# Fitting a minibinder to a DUF7660 protein

The surface this binder covers is mostly helical: a stretch of leucine, methionine and aromatic side chains bordered by charged ones. It belongs to a DUF7660 domain-containing protein from Paenibacillus, and the 79-residue minibinder meets it mainly through its third and fourth helices. All structures and binding outcomes here are computed, not measured, and may be mistaken.

The target, possibly one domain of the full protein: MNPNDVSSKDELVAFLHTLRHDLTDNATSWENQTLESFLEAMAAWLNDSDDANSKTPTWSLLATSLLAGKAYE

The starting binder: MESLIEAFYKAVESGNRDGVRELMRELKRNGFSNKDILVLFLDLAIYRIERYEGDEAMRKFLEYVRFIRDVLREERRQQ

Here is the predicted structure of the unmutated complex.
């Protein structure tokens, strides 16, 4: 699922399940393979993003931040 | 194993930083890999989001992320 298409709680839950599945099957392809690095990547991405300075987060922002947890350096 | 996971959920729900830190150490001592701990984080994220509606679910998700990150940053400083 493309994180830009996530527009509801139920879709974010589905995205989380997809991400969990990918982790269990393909962990070695993840840039960030520890909880600490995953969370620091989310924080770094959110800090670098203009959308993160918005007063109102969106479901797609949350999904994109989760993908950044996997892949952002 | 299941009892440690339940204790972890309870510590997060109560905001018990010291408890979460000790439980993460205990998980590692009991053979949980880095992957297992990240899976646990994602599973708890799903559980918490499903308990709330609308904008509150978003806020609770971000609160959880921030809480765990702060716990891990504190653990790093103590090493």

Each round makes replacements in the baseline, the best binder so far, and is judged against it.

## Helix 3 and its neighbours

How do A7R and A45S together alter the interaction with the target? The predicted interaction is enhanced, and both replacements enter the baseline. On helix 3, Ser45 rests against target Leu16, where alanine makes no lasting contact. Position 7, on helix 1, has no steady target partner in either form. The new contact is a plausible cause, but the two effects cannot be separated.

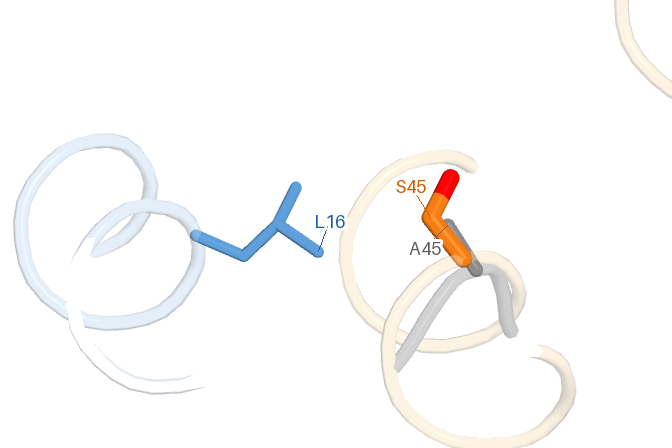
A45S beside target Leu16, with the old side chain gray, the new one orange and the target blue. Throughout, dashed lines are the polar contacts of just the one model drawn; some don't hold up in repeat predictions, and the text doesn't count them.

Do L38K and L42I, both on helix 3, impair binding? Yes, predicted binding is impaired. Binder Leu38 nestles among target Leu23, Trp30, Leu35 and Phe38. Lysine gives up the aromatic contacts and hydrogen-bonds to the target backbone at Asn32 and Gln33. Binder Ile42 keeps target Leu19 and Arg20 and adds Leu16. A charge in a greasy pocket may be the cost, though either replacement could contribute.

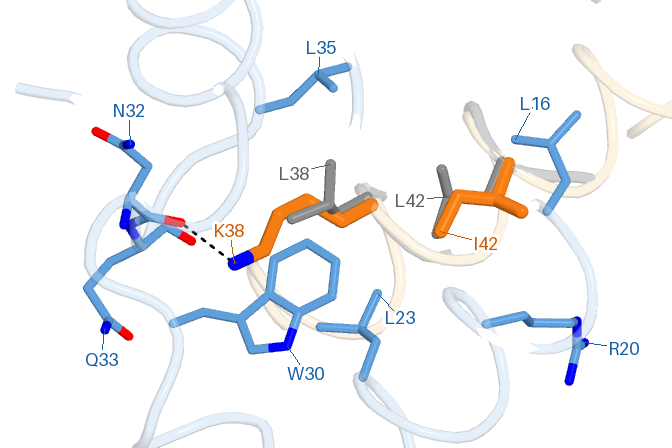
L38K and L42I among target Leu16, Arg20, Leu23, Trp30, Asn32, Gln33 and Leu35.

Is F61A a gain, a loss or neutral for binding? It is a large predicted loss. From helix 4, Phe61 reaches target Met42, Leu62 and Leu66, whereas alanine reaches only Leu62. Removing the ring probably leaves a hydrophobic hollow unfilled.

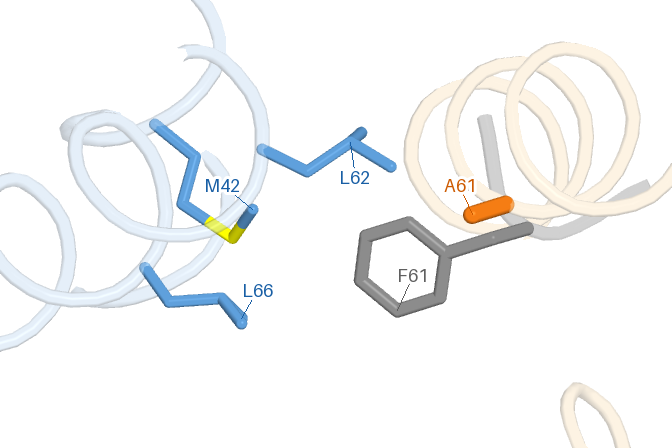
F61A facing target Met42, Leu62 and Leu66.

Is the V39A variant a stronger or weaker binder than the baseline? Neither: it is predicted to be about on par, and is not kept. The shorter helix 3 side chain loses target Leu23 but still touches Arg20, suggesting that valine's extra bulk is dispensable.

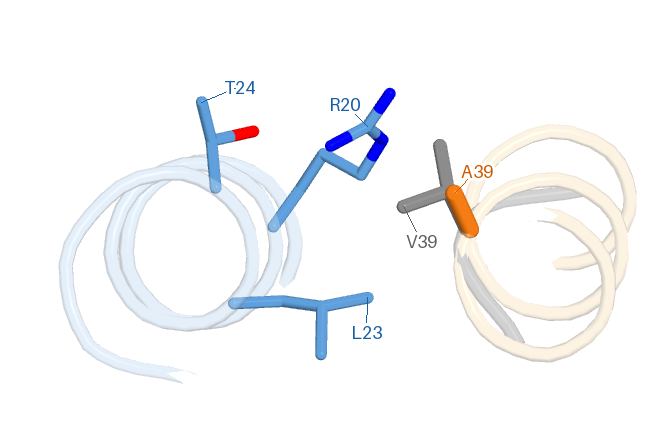
V39A near target Arg20, Leu23 and Thr24.

What does E50F do to the interaction? The modelled interaction is diminished. Glu50, late in helix 3, makes a backbone hydrogen bond to target Lys9. With phenylalanine that bond is gone and the ring lies against target Val13. A bulky aromatic may suit this position poorly, even though it finds a nonpolar partner.

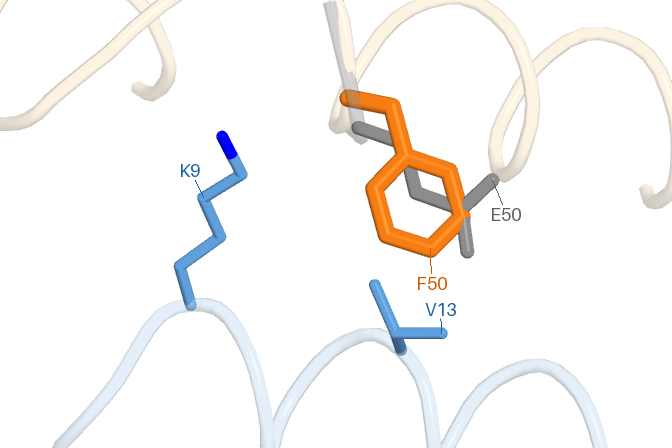
E50F with target Lys9 and Val13.

## The hydrophobic face and its borders

Does combining S45I with F61A impair binding? Yes, predicted binding is severely impaired. Binder Ile45 touches target Leu16 just as serine does, while Ala61 loses target Met42 and Leu66 and only grazes Leu62. Since F61A alone gives a large loss, this round says little about isoleucine except that it offers no rescue.

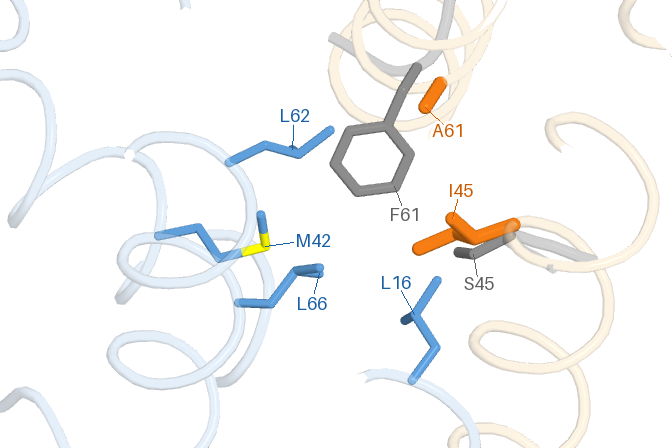
S45I and F61A with target Leu16, Met42, Leu62 and Leu66.

Does L38T count as a gain, a loss or neutral? It is a computed loss. Threonine retains target Leu23 and Phe38 and hydrogen-bonds to the backbone of Gln33 and Leu35, but no longer packs against Trp30 or Leu35. As with lysine here, new polar bonds appear to be poor compensation for leucine's nonpolar fit.

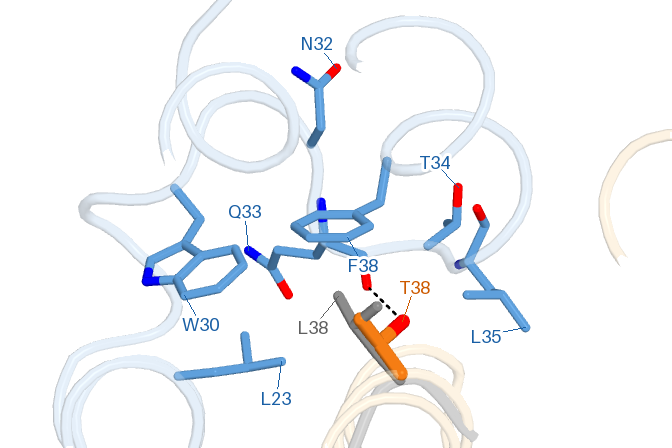
L38T among target Leu23, Trp30, Gln33, Leu35 and Phe38.

Does K28P make a stronger or weaker binder? Neither, by prediction, so the baseline stands. Lys28, on helix 2, forms a salt bridge with target Glu36, and proline has no steady contact. The bridge seems expendable, and proline's tendency to disturb helices brings no evident penalty.

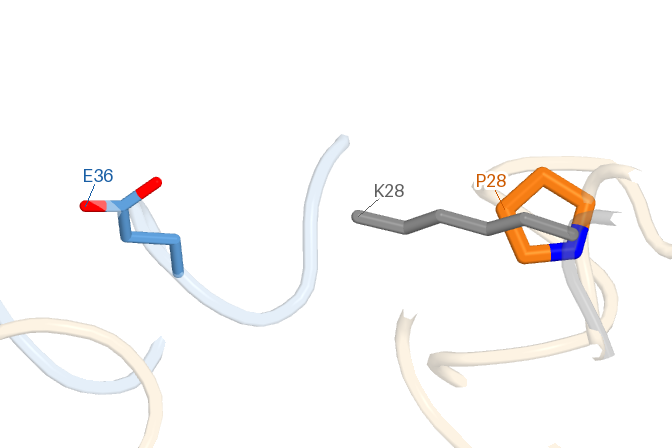
K28P beside target Glu36.

How does F61W change the interaction? It is predicted to diminish it. Tryptophan meets target Met42, Leu62 and Leu66 as phenylalanine does, but binder Ile49 and Glu50 lose their backbone hydrogen bonds to target Lys9. The larger ring may shift the binder's seating. Together with the alanine result, this suggests a site sized for phenylalanine.

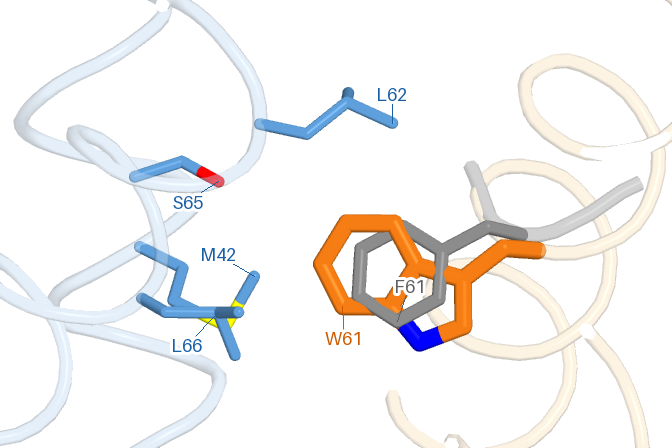
F61W against target Met42, Leu62, Ser65 and Leu66.

## Charged positions along helices 3 and 4

Is binding impaired by D43L together with E50Q? Yes, it is expected to suffer. On helix 3, Leu43 still touches target Arg20 but cannot form aspartate's salt bridge. Binder Gln50 contacts target Val13, and the backbone bond to Lys9 disappears. Losing the charge pair is a reasonable explanation, though this round does not isolate it.

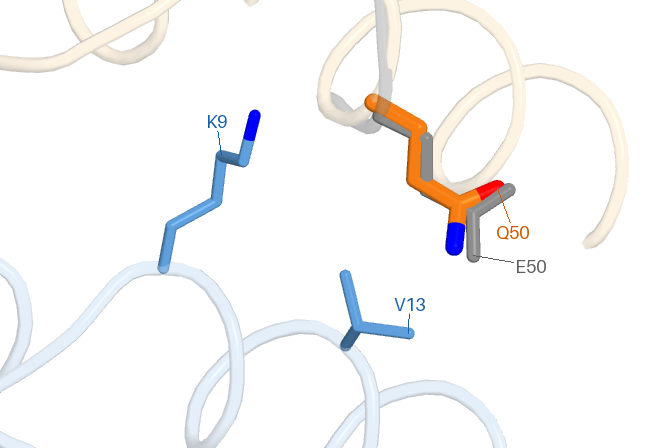
E50Q near target Lys9 and Val13.

Should R69Y be called a gain, a loss or neutral? A loss, and a large one in the prediction. Tyrosine lies against the same target residues as arginine, Leu39, Glu40 and Ala43, but its helix 4 neighbour Arg73 loses a salt bridge to target Glu40. A rigid, uncharged ring probably suits this acidic patch less than a flexible, positive chain.

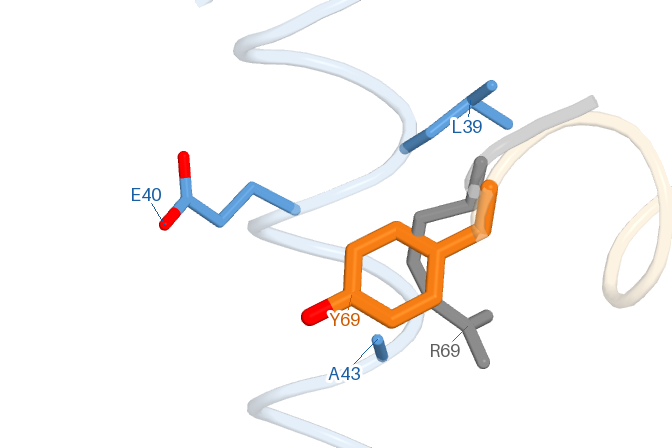
R69Y facing target Leu39, Glu40 and Ala43.

Is the R48T variant stronger or weaker than the baseline? It is predicted to be stronger, and becomes the new baseline. Neither arginine nor threonine at this helix 3 position holds a steady target contact, and binder Arg76 loses its salt bridge to target Glu40. The contacts do not explain the improvement.

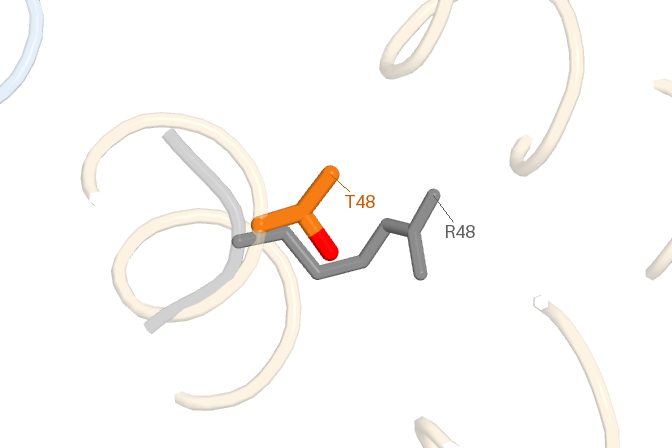
R48T, with no target residue near enough to draw.

How do I46L and E50Q jointly affect the interaction? They leave it essentially unaltered in the model, and are not adopted. On helix 3, Leu46 keeps isoleucine's contacts with target Leu16 and His17 and adds Val13. Binder Gln50 again trades the backbone bond to target Lys9 for Val13, so that trade alone is unlikely to explain the E50F result.

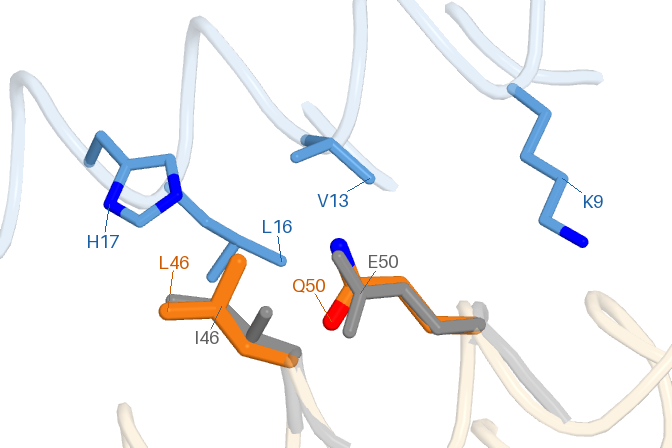
I46L and E50Q with target Lys9, Val13, Leu16 and His17.

Does R69K impair binding? No, predicted binding is left intact, though the baseline keeps arginine. Lysine preserves the contacts with target Leu39, Glu40 and Ala43. Set beside tyrosine, it supports the idea that a long, positive side chain is what matters here.

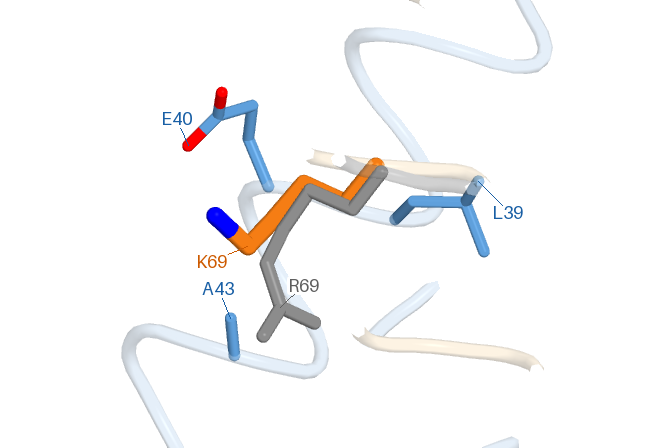
R69K beside target Leu39, Glu40 and Ala43.

## The edges of the interface

Is E50Q alone a gain, a loss or neutral? It is computed to be neutral, and Glu50 stays. Glutamine here retains the backbone bond to target Lys9 and also touches Val13. This points to D43L as the likelier cause of the earlier paired loss, although the baseline has since acquired R48T.

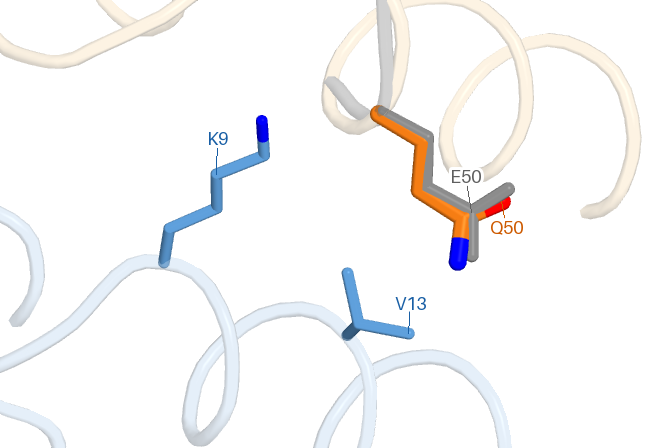
E50Q alongside target Lys9 and Val13.

Does the E53Q variant bind more strongly or more weakly? Neither: it is modelled as roughly level, and is set aside. Glu53, in the binder loop between helices 3 and 4, forms a salt bridge with target Lys9, which glutamine merely brushes. Exposed charge pairs compete with water, which may be why this one is worth so little.

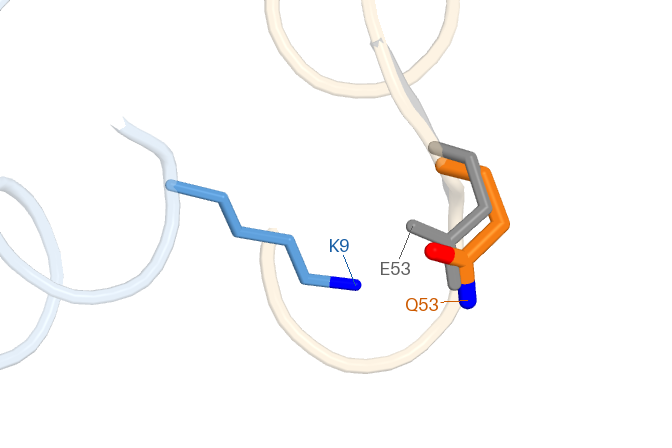
E53Q next to target Lys9.

What effect does E50D have on the interaction? The predicted interaction is about the same, and the baseline is unchanged. Aspartate is shorter than glutamate but keeps the hydrogen bond to target Lys9, as is reasonable for a bond made through the backbone.

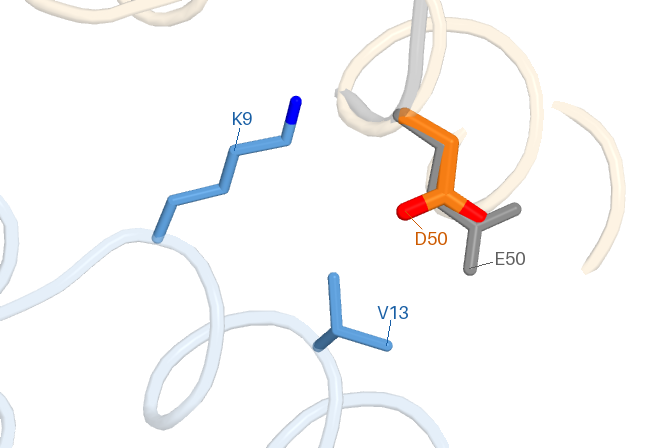
E50D with target Lys9 and Val13.

Is binding impaired by L72V? No, it is expected to remain intact, with no gain to carry forward. On helix 4, Leu72 touches target Leu35 and Glu36, while valine reaches only Glu36. Binder Arg76 also settles against target Glu36, perhaps offsetting the lost contact.

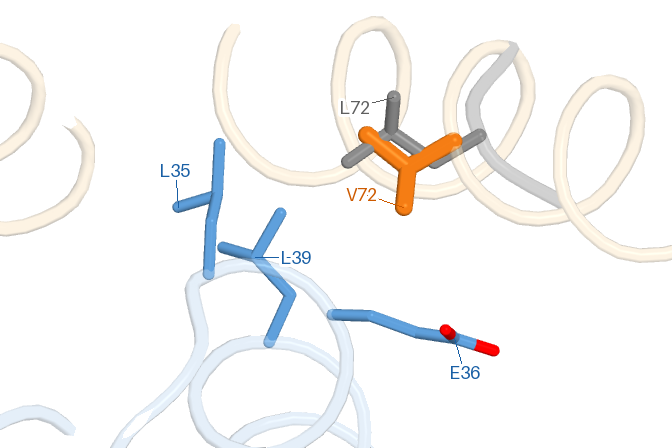
L72V near target Leu35, Glu36 and Leu39.

## The whole interface

The best design carries A7R, A45S and R48T. It is predicted to bind far better than the starting binder, with a confidently modelled interface.

Its sequence: MESLIERFYKAVESGNRDGVRELMRELKRNGFSNKDILVLFLDLSIYTIERYEGDEAMRKFLEYVRFIRDVLREERRQQ

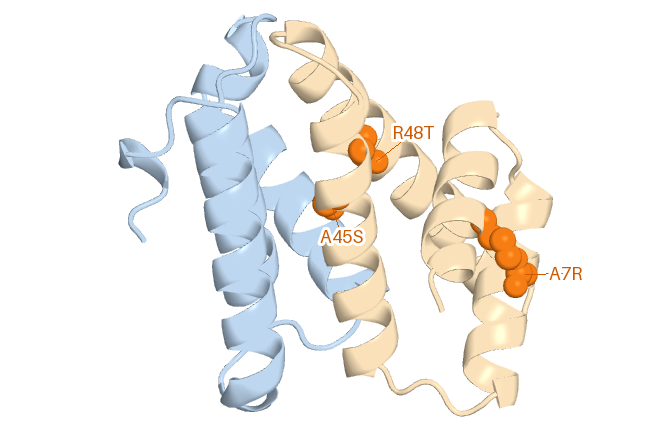
The final complex, with the target pale blue, the binder pale orange and side chains that differ from the start as orange spheres.

The predictions favor well-fitted nonpolar anchors on the binder: phenylalanine at 61 against target Met42, Leu62 and Leu66, and leucine at 38 against target Leu23, Trp30, Leu35 and Phe38. They also favor arginine or lysine at 69 beside target Glu40 and, less certainly, aspartate at 43 opposite target Arg20. Binder Thr48 is favored for reasons the contacts do not reveal, and Arg7 and Ser45 are supported only as a pair.

Binder positions 28, 39, 46, 53 and 72 tolerate the replacements tried, and 50 accepts glutamate, glutamine or aspartate. The predictions argue against shrinking or enlarging the ring at 61, putting a polar side chain at 38, or placing an aromatic ring at 50 or 69.